The target is an RH1 domain-containing protein from Sedentaria, possibly just one domain of it.

Target sequence: MASETDTLSPVDVYDIAATIGKEFEKIIDNYGPEAVTELMPKIITVLEHLEILSNNNQKENAEISELRFSIERLQADKKAKHEERMKYEKVCSSN

Starting nanobody binder, numbered sequentially along its chain: EVQLVESGGGVVQPGGSLRLSCVASRITLSSYFMAWYRQTPGNQRDWLATIVSRLLLLYADSVKGRFTVSRDNAKNTVYLQMNSLRPEDTALYYCRDLRTDYWGQGTLVTVSS

The two are predicted to dock like this:
């Protein structure tokens, strides 16, 4: 049973497609391709949409990670500049 | 009217490779499912592979891992790459449009030592 918190990756979509393909292969081998001719286009439409959505999700997650990293870097820089200014103010005030 | 033309057959030694082509006239292969079959004398045509899209490539167990189906939409051509050929692969090879049930005339592959 798939976890409700799992994010569907492009690799997951390719694995799903392979699994569906194996079942189609069994059906064609046993019953001929006519058994699945009308189903195949519908399945492809679903798989292509899943691929697009999984790629978009991966891109969004990468962008979120980059933004979080930038925020952390800017916060560290702000802290460093604050500490540097406090050192400077100490020097100035003691003289 | 609609014609599928296979090519690329020939004589090859066991372990060799061949690439078959199937060119379609008066249809656009990107809109149809294409399959490869083969036939030996006195036997029914055996299904080998089907290409539905780049996401869905289907193979019979007998050729899985040795044969690869692909499509070039710009050339309106489907390919069957056959590797590690065996004498039992000797047959007449056909492409078939699964939606319209058109067949090509076939291309002969002979694998002999």
């Amino acid at each position: 049973m798939a976890s409700e918190t799992d994010t569907l990756s492009p690799v997951d979509v390719y694995d799903i497609a392979a699994t569906i393909g194996k079942e189609f292969e069994k059906i064609i081998d046993n019953y001929g391709p006519e058994a699945v001719t009308e189903l195949m286009p519908k399945i492809i439409t679903v798989l292509e949409h899943l691929e697009i959505l999984s790629n978009n999700n991966q891109k969004e997650n990468a962008e979120i990670s980059e933004l979080r990293f930038s925020i952390e870097r800017l916060q560290a820089d702000k802290k460093a500049k604050h500490e540097e200014r406090m050192k400077y103010e100490k020097v100035c005030s003691s003289n | 009217e609609v014609q599928l033309v296979e090519s690329g057959g020939g004589v090859v030694q066991p372990g060799g490779s061949l690439r078959l082509s199937c060119v379609a006239s008066r249809i656009t292969l990107s809109s149809y499912f294409m399959a490869w079959y083969r036939q030996t004398p006195g036997n029914q045509r055996d299904w080998l592979a089907t290409i539905v899209s780049r996401l869905l490539l289907l193979y019979a167990d007998s050729v899985k891992g040795r044969f690869t189906v692909s499509r070039d939409n710009a050339k309106n051509t489907v390919y069957l790459q056959m590797n590690s050929l065996r004498p039992e692969d000797t047959a007449l090879y056909y492409c078939r449009d699964l939606r319209t049930d058109y067949w090509g005339q076939g291309t002969l592959v002979t694998v002999s030592s």

Every structure here is a prediction, and each verdict on binding comes from scoring that modelled interface rather than from measurement.

## Mutant 1

Q: What happens when the starting binder's CDR2 changes R to N at position 54 and L to Q at position 58?

A: Predicted binding is much weaker, so the start remains the running best. R54 forms a salt bridge with target E51, and L58 rests against target G21, F24 and E25. The mutant cannot be placed reliably, perhaps because it gives up both a charge pair and a nonpolar contact.

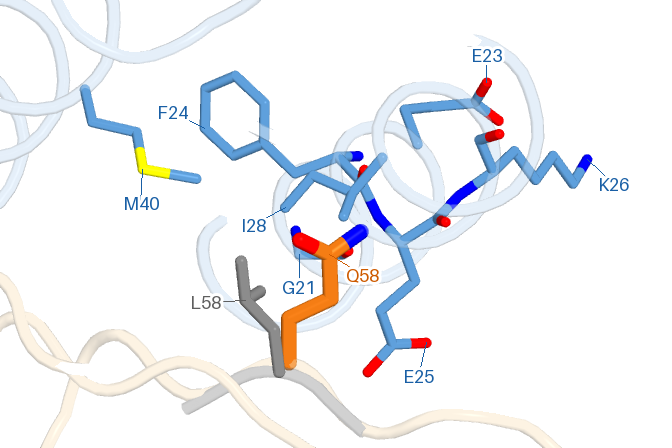
L to Q at position 58, overlaid on the earlier pose near target G21, F24 and E25, with the old side chain gray, the new orange and target residues blue. Each close-up shows one of several predicted models, with close polar atoms joined by dashes; some don't hold up in repeat predictions, and the text doesn't count them.

## Mutant 2

Q: What about F to S at position 33, V to L at 52 and L to R at 55?

A: This mutant is far inferior by the score, and its placement is uncertain. In the running best, CDR1's F33 covers target T37, M40 and P41, V52 meets target M40 and I44, and L55 meets target Y14, L47 and E48. Arginine may suit that last, partly nonpolar patch poorly.

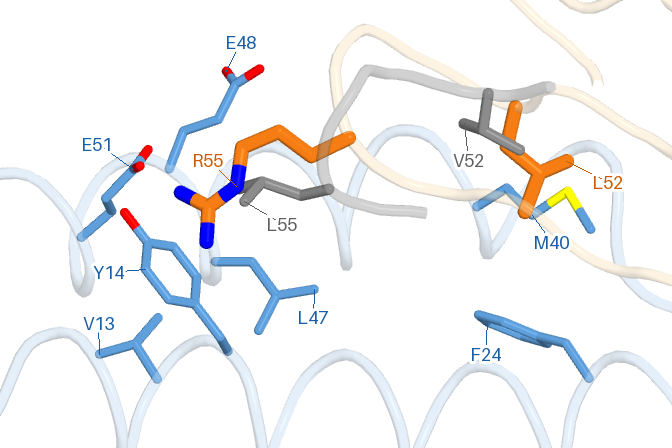
The changes at 52 and 55, overlaid on the earlier pose near target Y14, M40 and L47.

## Mutant 3

Q: How do F to Y at position 33, S to H at 53 and Y to L at 59 fare?

A: They are predicted to impair binding. No dependable model emerges to show what becomes of F33's packing, S53's contact with target I44 or Y59's backbone hydrogen bond to target E25, so the cause is unclear.

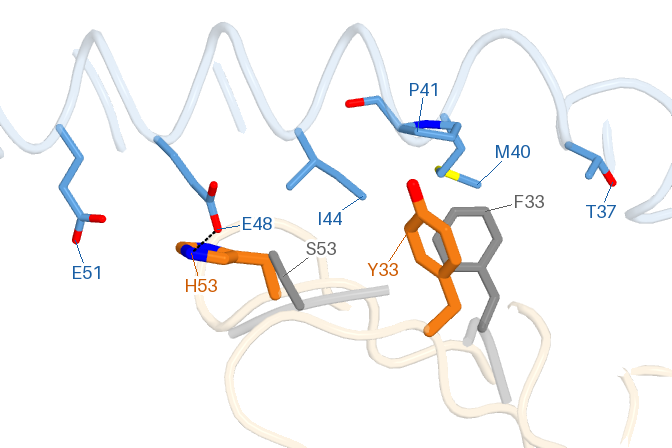
The changes at 33 and 53, with target T37, M40, P41 and I44.

## Mutant 4

Q: What follows from V to E at position 52, S to T at 53 and L to I at 55?

A: Predicted binding is far weaker, with no settled binding position. Two changes are chemically mild, but glutamate puts a charge where valine meets the nonpolar target M40 and I44, which is plausibly costly.

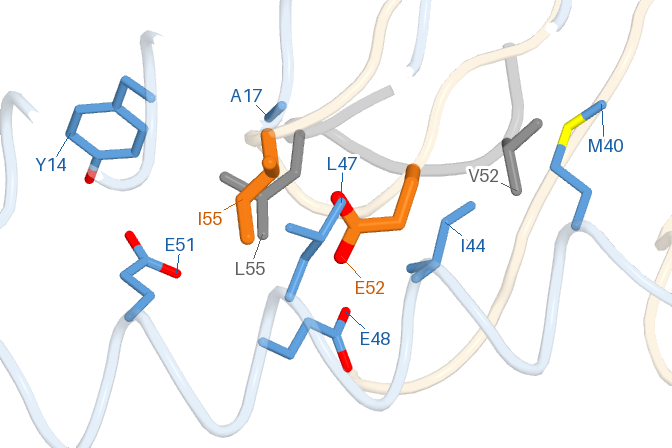
The changes at 52 and 55, with target Y14, M40, I44 and L47.

## Mutant 5

Q: And L to Y at position 55, Y to T at 59 and R to N at 96?

A: The result is inferior by the score and has no reliable placement. Neutral asparagine cannot reproduce the salt bridge from CDR3's R96 to target E34, and tyrosine may fit L55's site poorly.

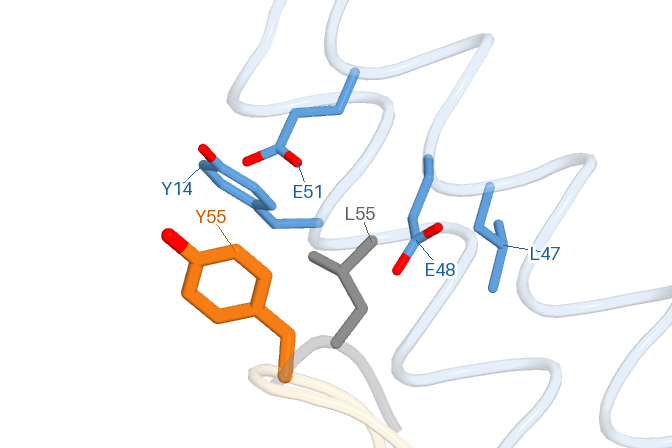
L to Y at position 55, overlaid on the earlier pose near target Y14, L47 and E48.

## Mutant 6

Q: What do L to E at position 58 and Y to R at 59 do?

A: They are predicted to impair binding severely, leaving the arrangement uncertain. Glutamate would replace a nonpolar contact with target F24 and sit beside the like-charged target E25, a likely mismatch.

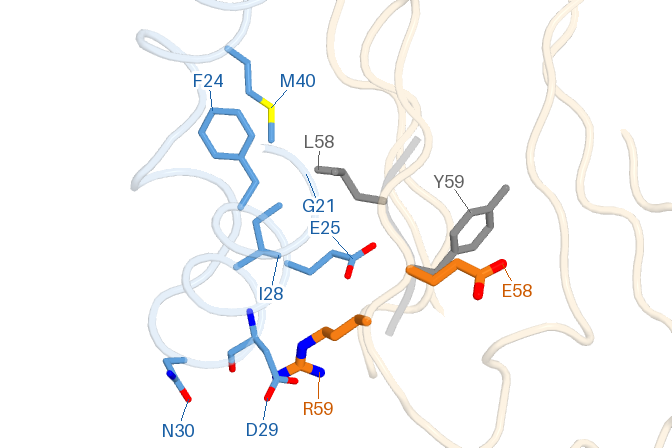
The changes at 58 and 59, overlaid on the earlier pose near target F24 and E25.

## Mutant 7

Q: How does the binder take V to E at position 52, L to H at 58 and R to H at 99?

A: Predicted binding is much weaker, without a trustworthy model. R99 only grazes target P41, so the likelier cause is polar side chains replacing V52 and L58 against target M40, I44 and F24.

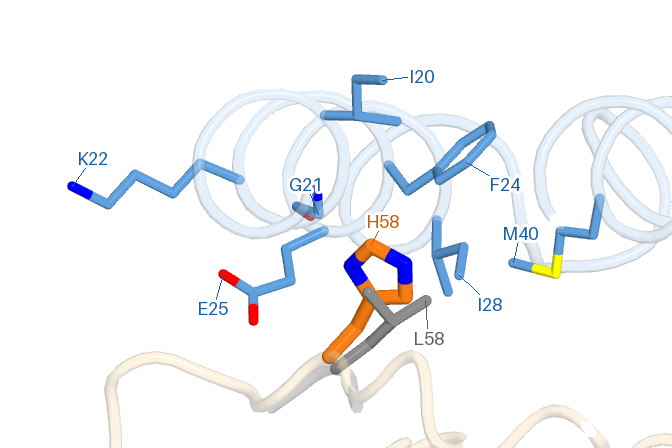
L to H at position 58, overlaid on the earlier pose near target G21, F24 and E25.

## Mutant 8

Q: What comes of S to R at position 53, R to Q at 54 and R to Y at 96?

A: The mutant is far inferior by the score and cannot be positioned with confidence. It removes the arginines that pair with target E51 and E34, and a new one beside target I44 apparently does not compensate.

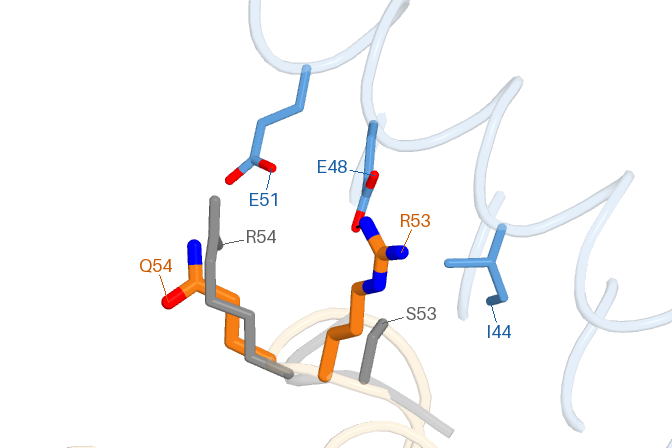
The changes at 53 and 54, with target I44, E48 and E51.

## Mutant 9

Q: What about F to Q at position 33, V to Y at 52 and R to E at 99?

A: Predicted binding is stronger, and this becomes the running best. Y52 keeps valine's contacts with target M40 and I44 and also reaches target I28. Neither Q33 nor E99 holds a steady contact, while binder L56 moves from target F24 and I44 to L47. The ring's reach may help, but no change is tested alone.

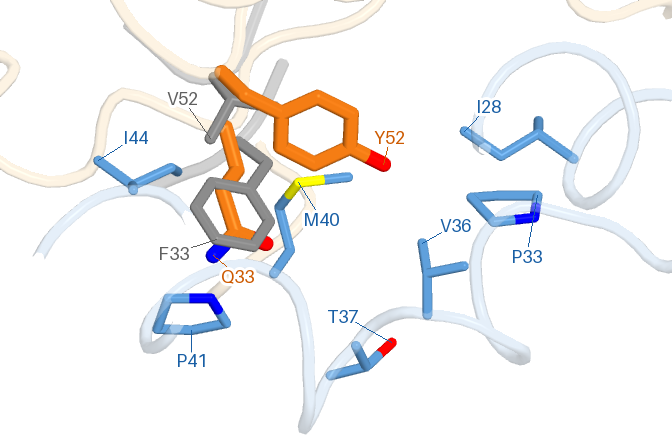
The changes at 33 and 52, with target I28, T37, M40 and I44.

## Mutant 10

Q: What happens with L to I at both positions 55 and 58?

A: The pair is predicted to impair binding greatly, and no reliable placement remains. Here L55 lies against target Y14, L47, E48 and E51, and L58 against target G21, F24 and E25. Isoleucine is similarly nonpolar but branches nearer the backbone, suggesting that shape matters at one or both sites.

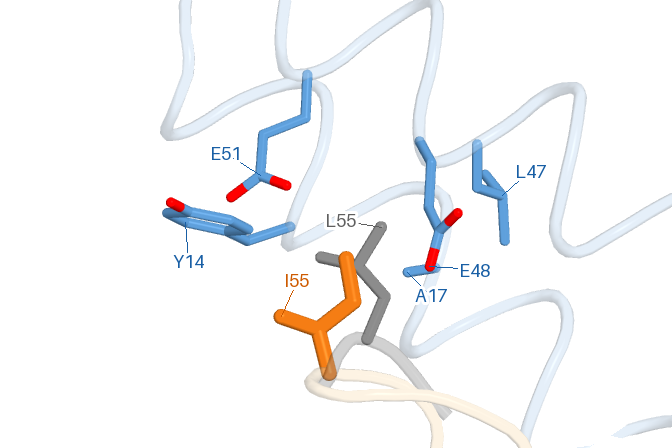
L to I at position 55, overlaid on the earlier pose near target Y14, L47 and E48.

## Mutant 11

Q: How do S to W at position 53 and Y to T at 59 compare?

A: They are inferior by the score. T59 preserves the backbone hydrogen bond to target E25. W53 extends beyond target I44 to L47 and E48, and binder L56 gains target M40, but binder L55 loses target L47, E48 and E51. The large ring seems to displace its neighbour.

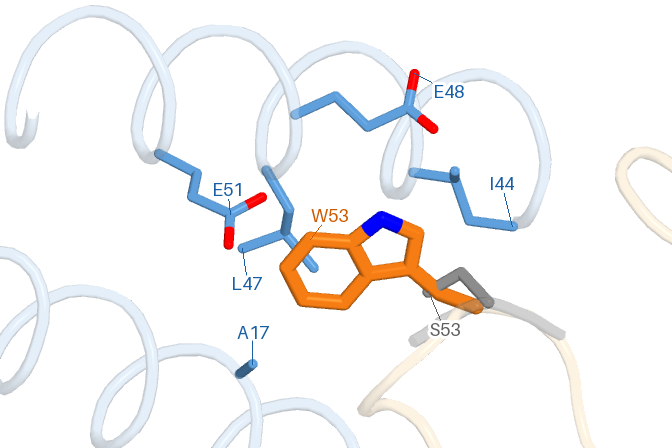
S to W at position 53, with target I44, L47 and E48.

## Mutant 12

Q: What follows from L to Y at position 58 and Y to F at 59?

A: Predicted binding is far weaker, and the arrangement is unresolved. Phenylalanine could still bond to target E25 through its backbone, so suspicion falls on the bulkier ring at 58, facing target G21 and F24.

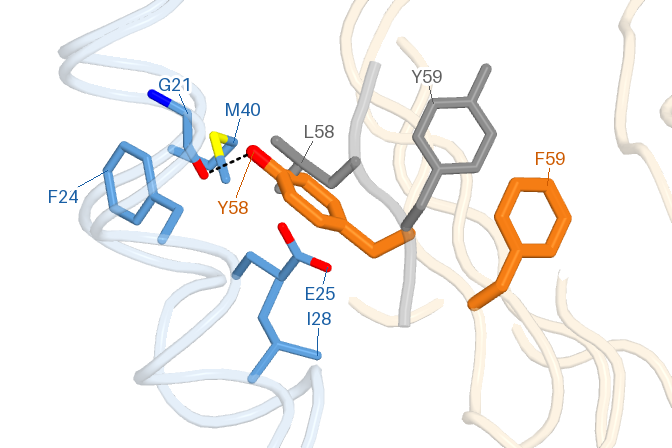
The changes at 58 and 59, with target G21, F24 and E25.

## Mutant 13

Q: And Y to D at position 52, R to K at 54 and L to T at 58?

A: This mutant is far inferior by the score, with no dependable placement. Lysine keeps the charge that pairs with target E51. Aspartate and threonine, however, are shorter and more polar, and probably cover target I28, M40, I44 and F24 less well.

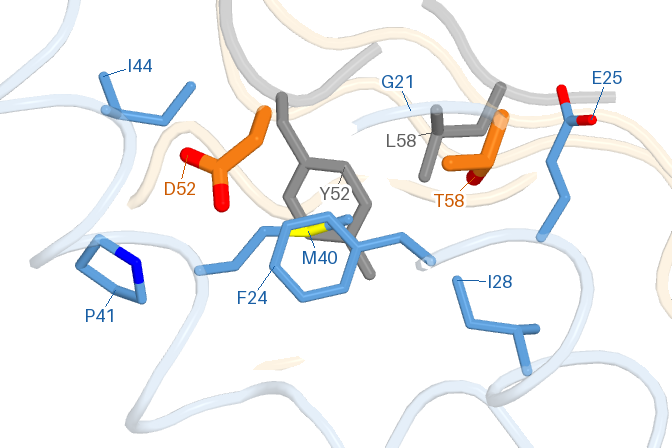
The changes at 52 and 58, with target F24, I28, M40 and I44.

## Mutant 14

Q: What do Y to K at position 32, L to M at 56 and T to R at 100 do?

A: They are predicted to improve binding and are carried into the running best. Positions 32 and 100 make no steady contact before or after. Where L56 touches only target L47, M56 reaches target G21, F24, M40 and I44. Flexible methionine plausibly fills this nonpolar surface better, though it is not tested alone.

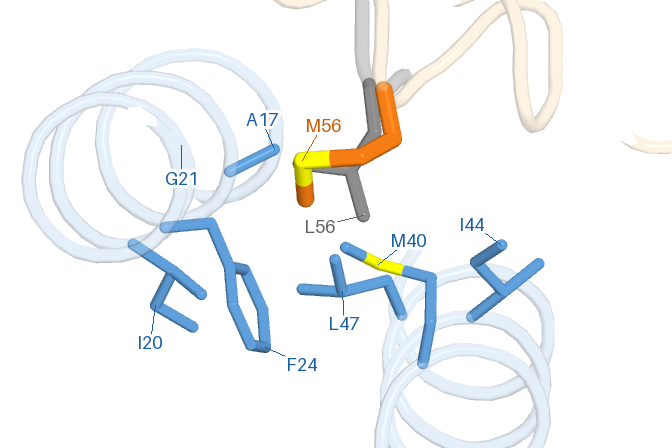
L to M at position 56, with target G21, F24, M40, I44 and L47.

## Mutant 15

Q: What comes of T to S at position 28 and Y to A at 52?

A: The mutant is superior by the score and takes over as the running best. Binder position 28 makes no steady contact either way. A52 gives up target I28 and I44 but keeps M40. Binder Q33 now lies against target T37 and M40 and hydrogen bonds to T37's backbone, perhaps using room the ring vacates.

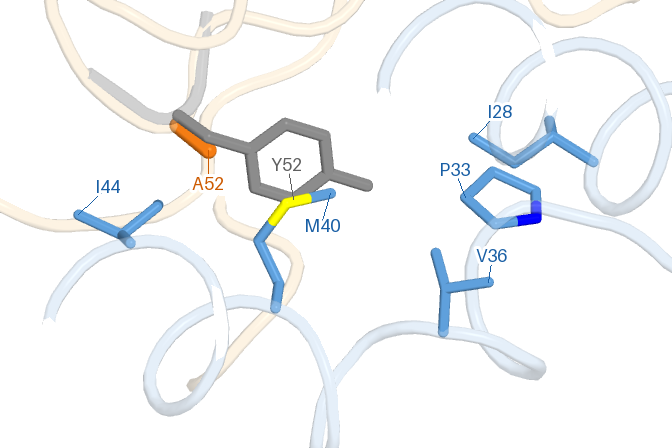
Y to A at position 52, with target I28, M40 and I44.

## Mutant 16

Q: How do L to I at position 55, Y to D at 59 and R to N at 96 fare?

A: Predicted binding is much weaker. The binder shifts, losing the bonds from position 59 to target E25 and from 96 to target E34, while Q33 slides from target T37 and M40 to P41 and I44. I55 retains leucine's contacts and adds target E51 and a backbone hydrogen bond to target E48, apparently too little to compensate.

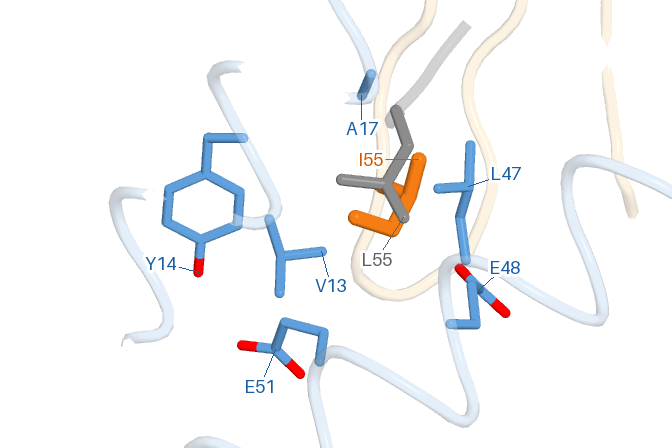
L to I at position 55, with target Y14, L47, E48 and E51.

## Mutant 17

Q: What about A to F at position 52, L to G at 58 and L to K at 98?

A: They are predicted to impair binding sharply, and the binder sits differently. F52 leaves target M40 for A17, I44, L47 and E48. G58, lacking a side chain, merely brushes target I44. K98 trades target P33 for Y14 and salt bridges with E48 and E51, which do not seem to replace the original fit.

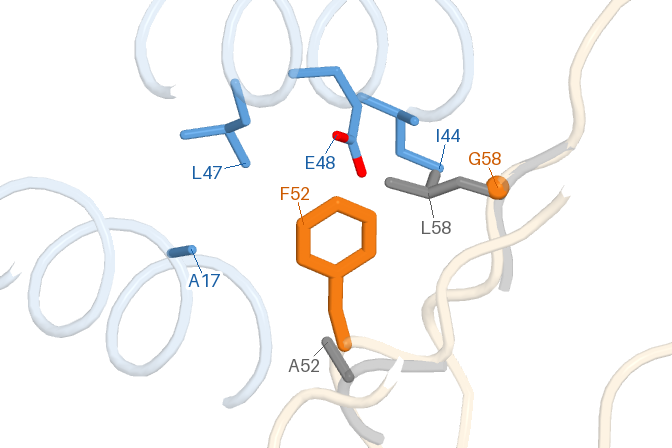
The changes at 52 and 58, with the old binder overlaid on the new pose near target A17, I44, L47 and E48.

## Mutant 18

Q: What happens with A to D at position 52, L to G at 57 and Y to V at 59?

A: The result is far inferior by the score and cannot be placed reliably. Aspartate again brings charge toward target M40. L57 hardly touches target E25, but glycine could loosen the loop beside position 59's hydrogen bond.

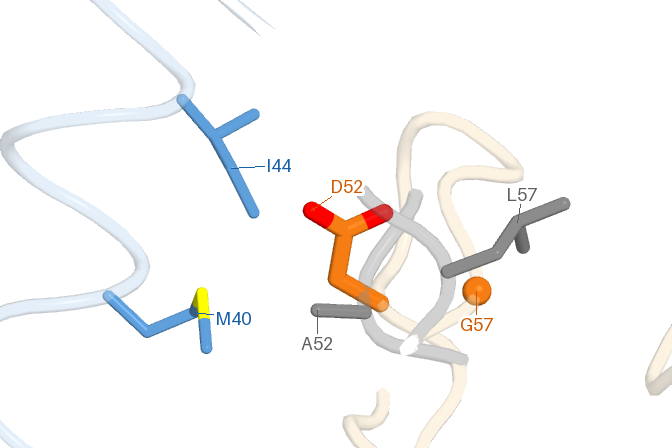
The changes at 52 and 57, overlaid on the earlier pose near target M40 and I44.

## Mutant 19

Q: How do K to N at position 32, M to I at 34 and M to L at 56 compare?

A: Predicted binding is weaker. Positions 32 and 34 have no steady contact in either form. M56 spans target I20, G21, F24, M40 and I44, whereas L56 meets only F24 and L47, supporting the inference that methionine fits better.

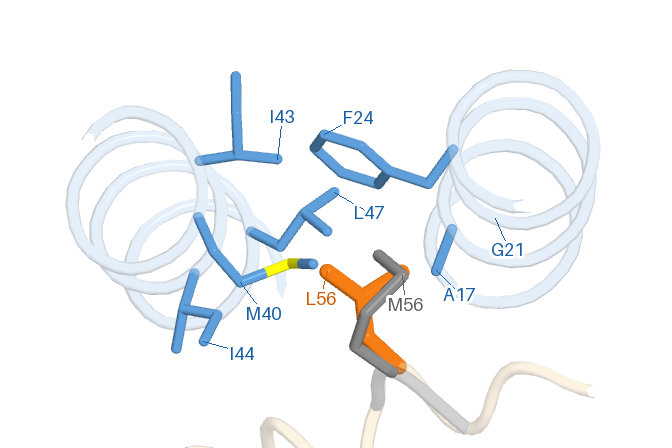
M to L at position 56, with target G21, F24, M40, I44 and L47.

## What the target favors

The best design is mutant 15, which also carries the changes of mutants 9 and 14, apart from Y52. Its interface is modelled with confidence, and its predicted binding is much stronger than the start's.

Final sequence: EVQLVESGGGVVQPGGSLRLSCVASRISLSSKQMAWYRQTPGNQRDWLATIASRLMLLYADSVKGRFTVSRDNAKNTVYLQMNSLRPEDTALYYCRDLERDYWGQGTLVTVSS

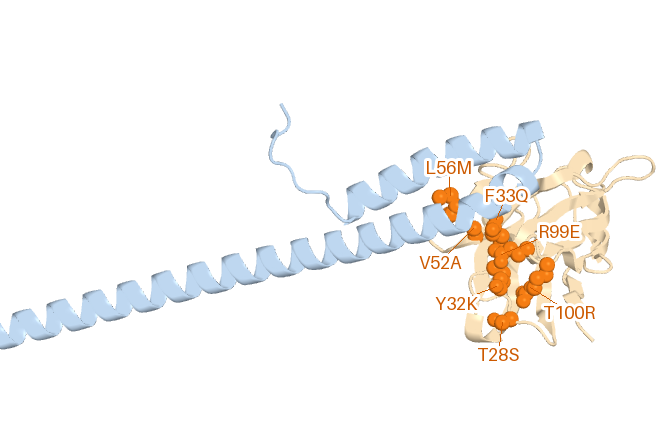
The final complex, target pale blue and binder pale orange, with side chains that differ from the start as orange spheres.

The predictions favor a largely nonpolar CDR2 against the target's helices: flexible M56 over target F24, M40 and I44, L55 against target Y14 and L47, and L58 against target G21 and F24. A small A52 goes with Q33 bonding to target T37, although tyrosine is also accommodated at 52. Binder W47 and L98 add packing near target P33.

Around this core, the predictions favor positive side chains facing the target's glutamates: R54 with E51, K64 with E25 and R96 with E34. Binder Y59 adds a backbone hydrogen bond to target E25.

They disfavor acidic residues at 52, bulk at 53, losing the salt bridges, and replacing L55 or L58, even with isoleucine. Every mutant combines changes, so these preferences remain inferences.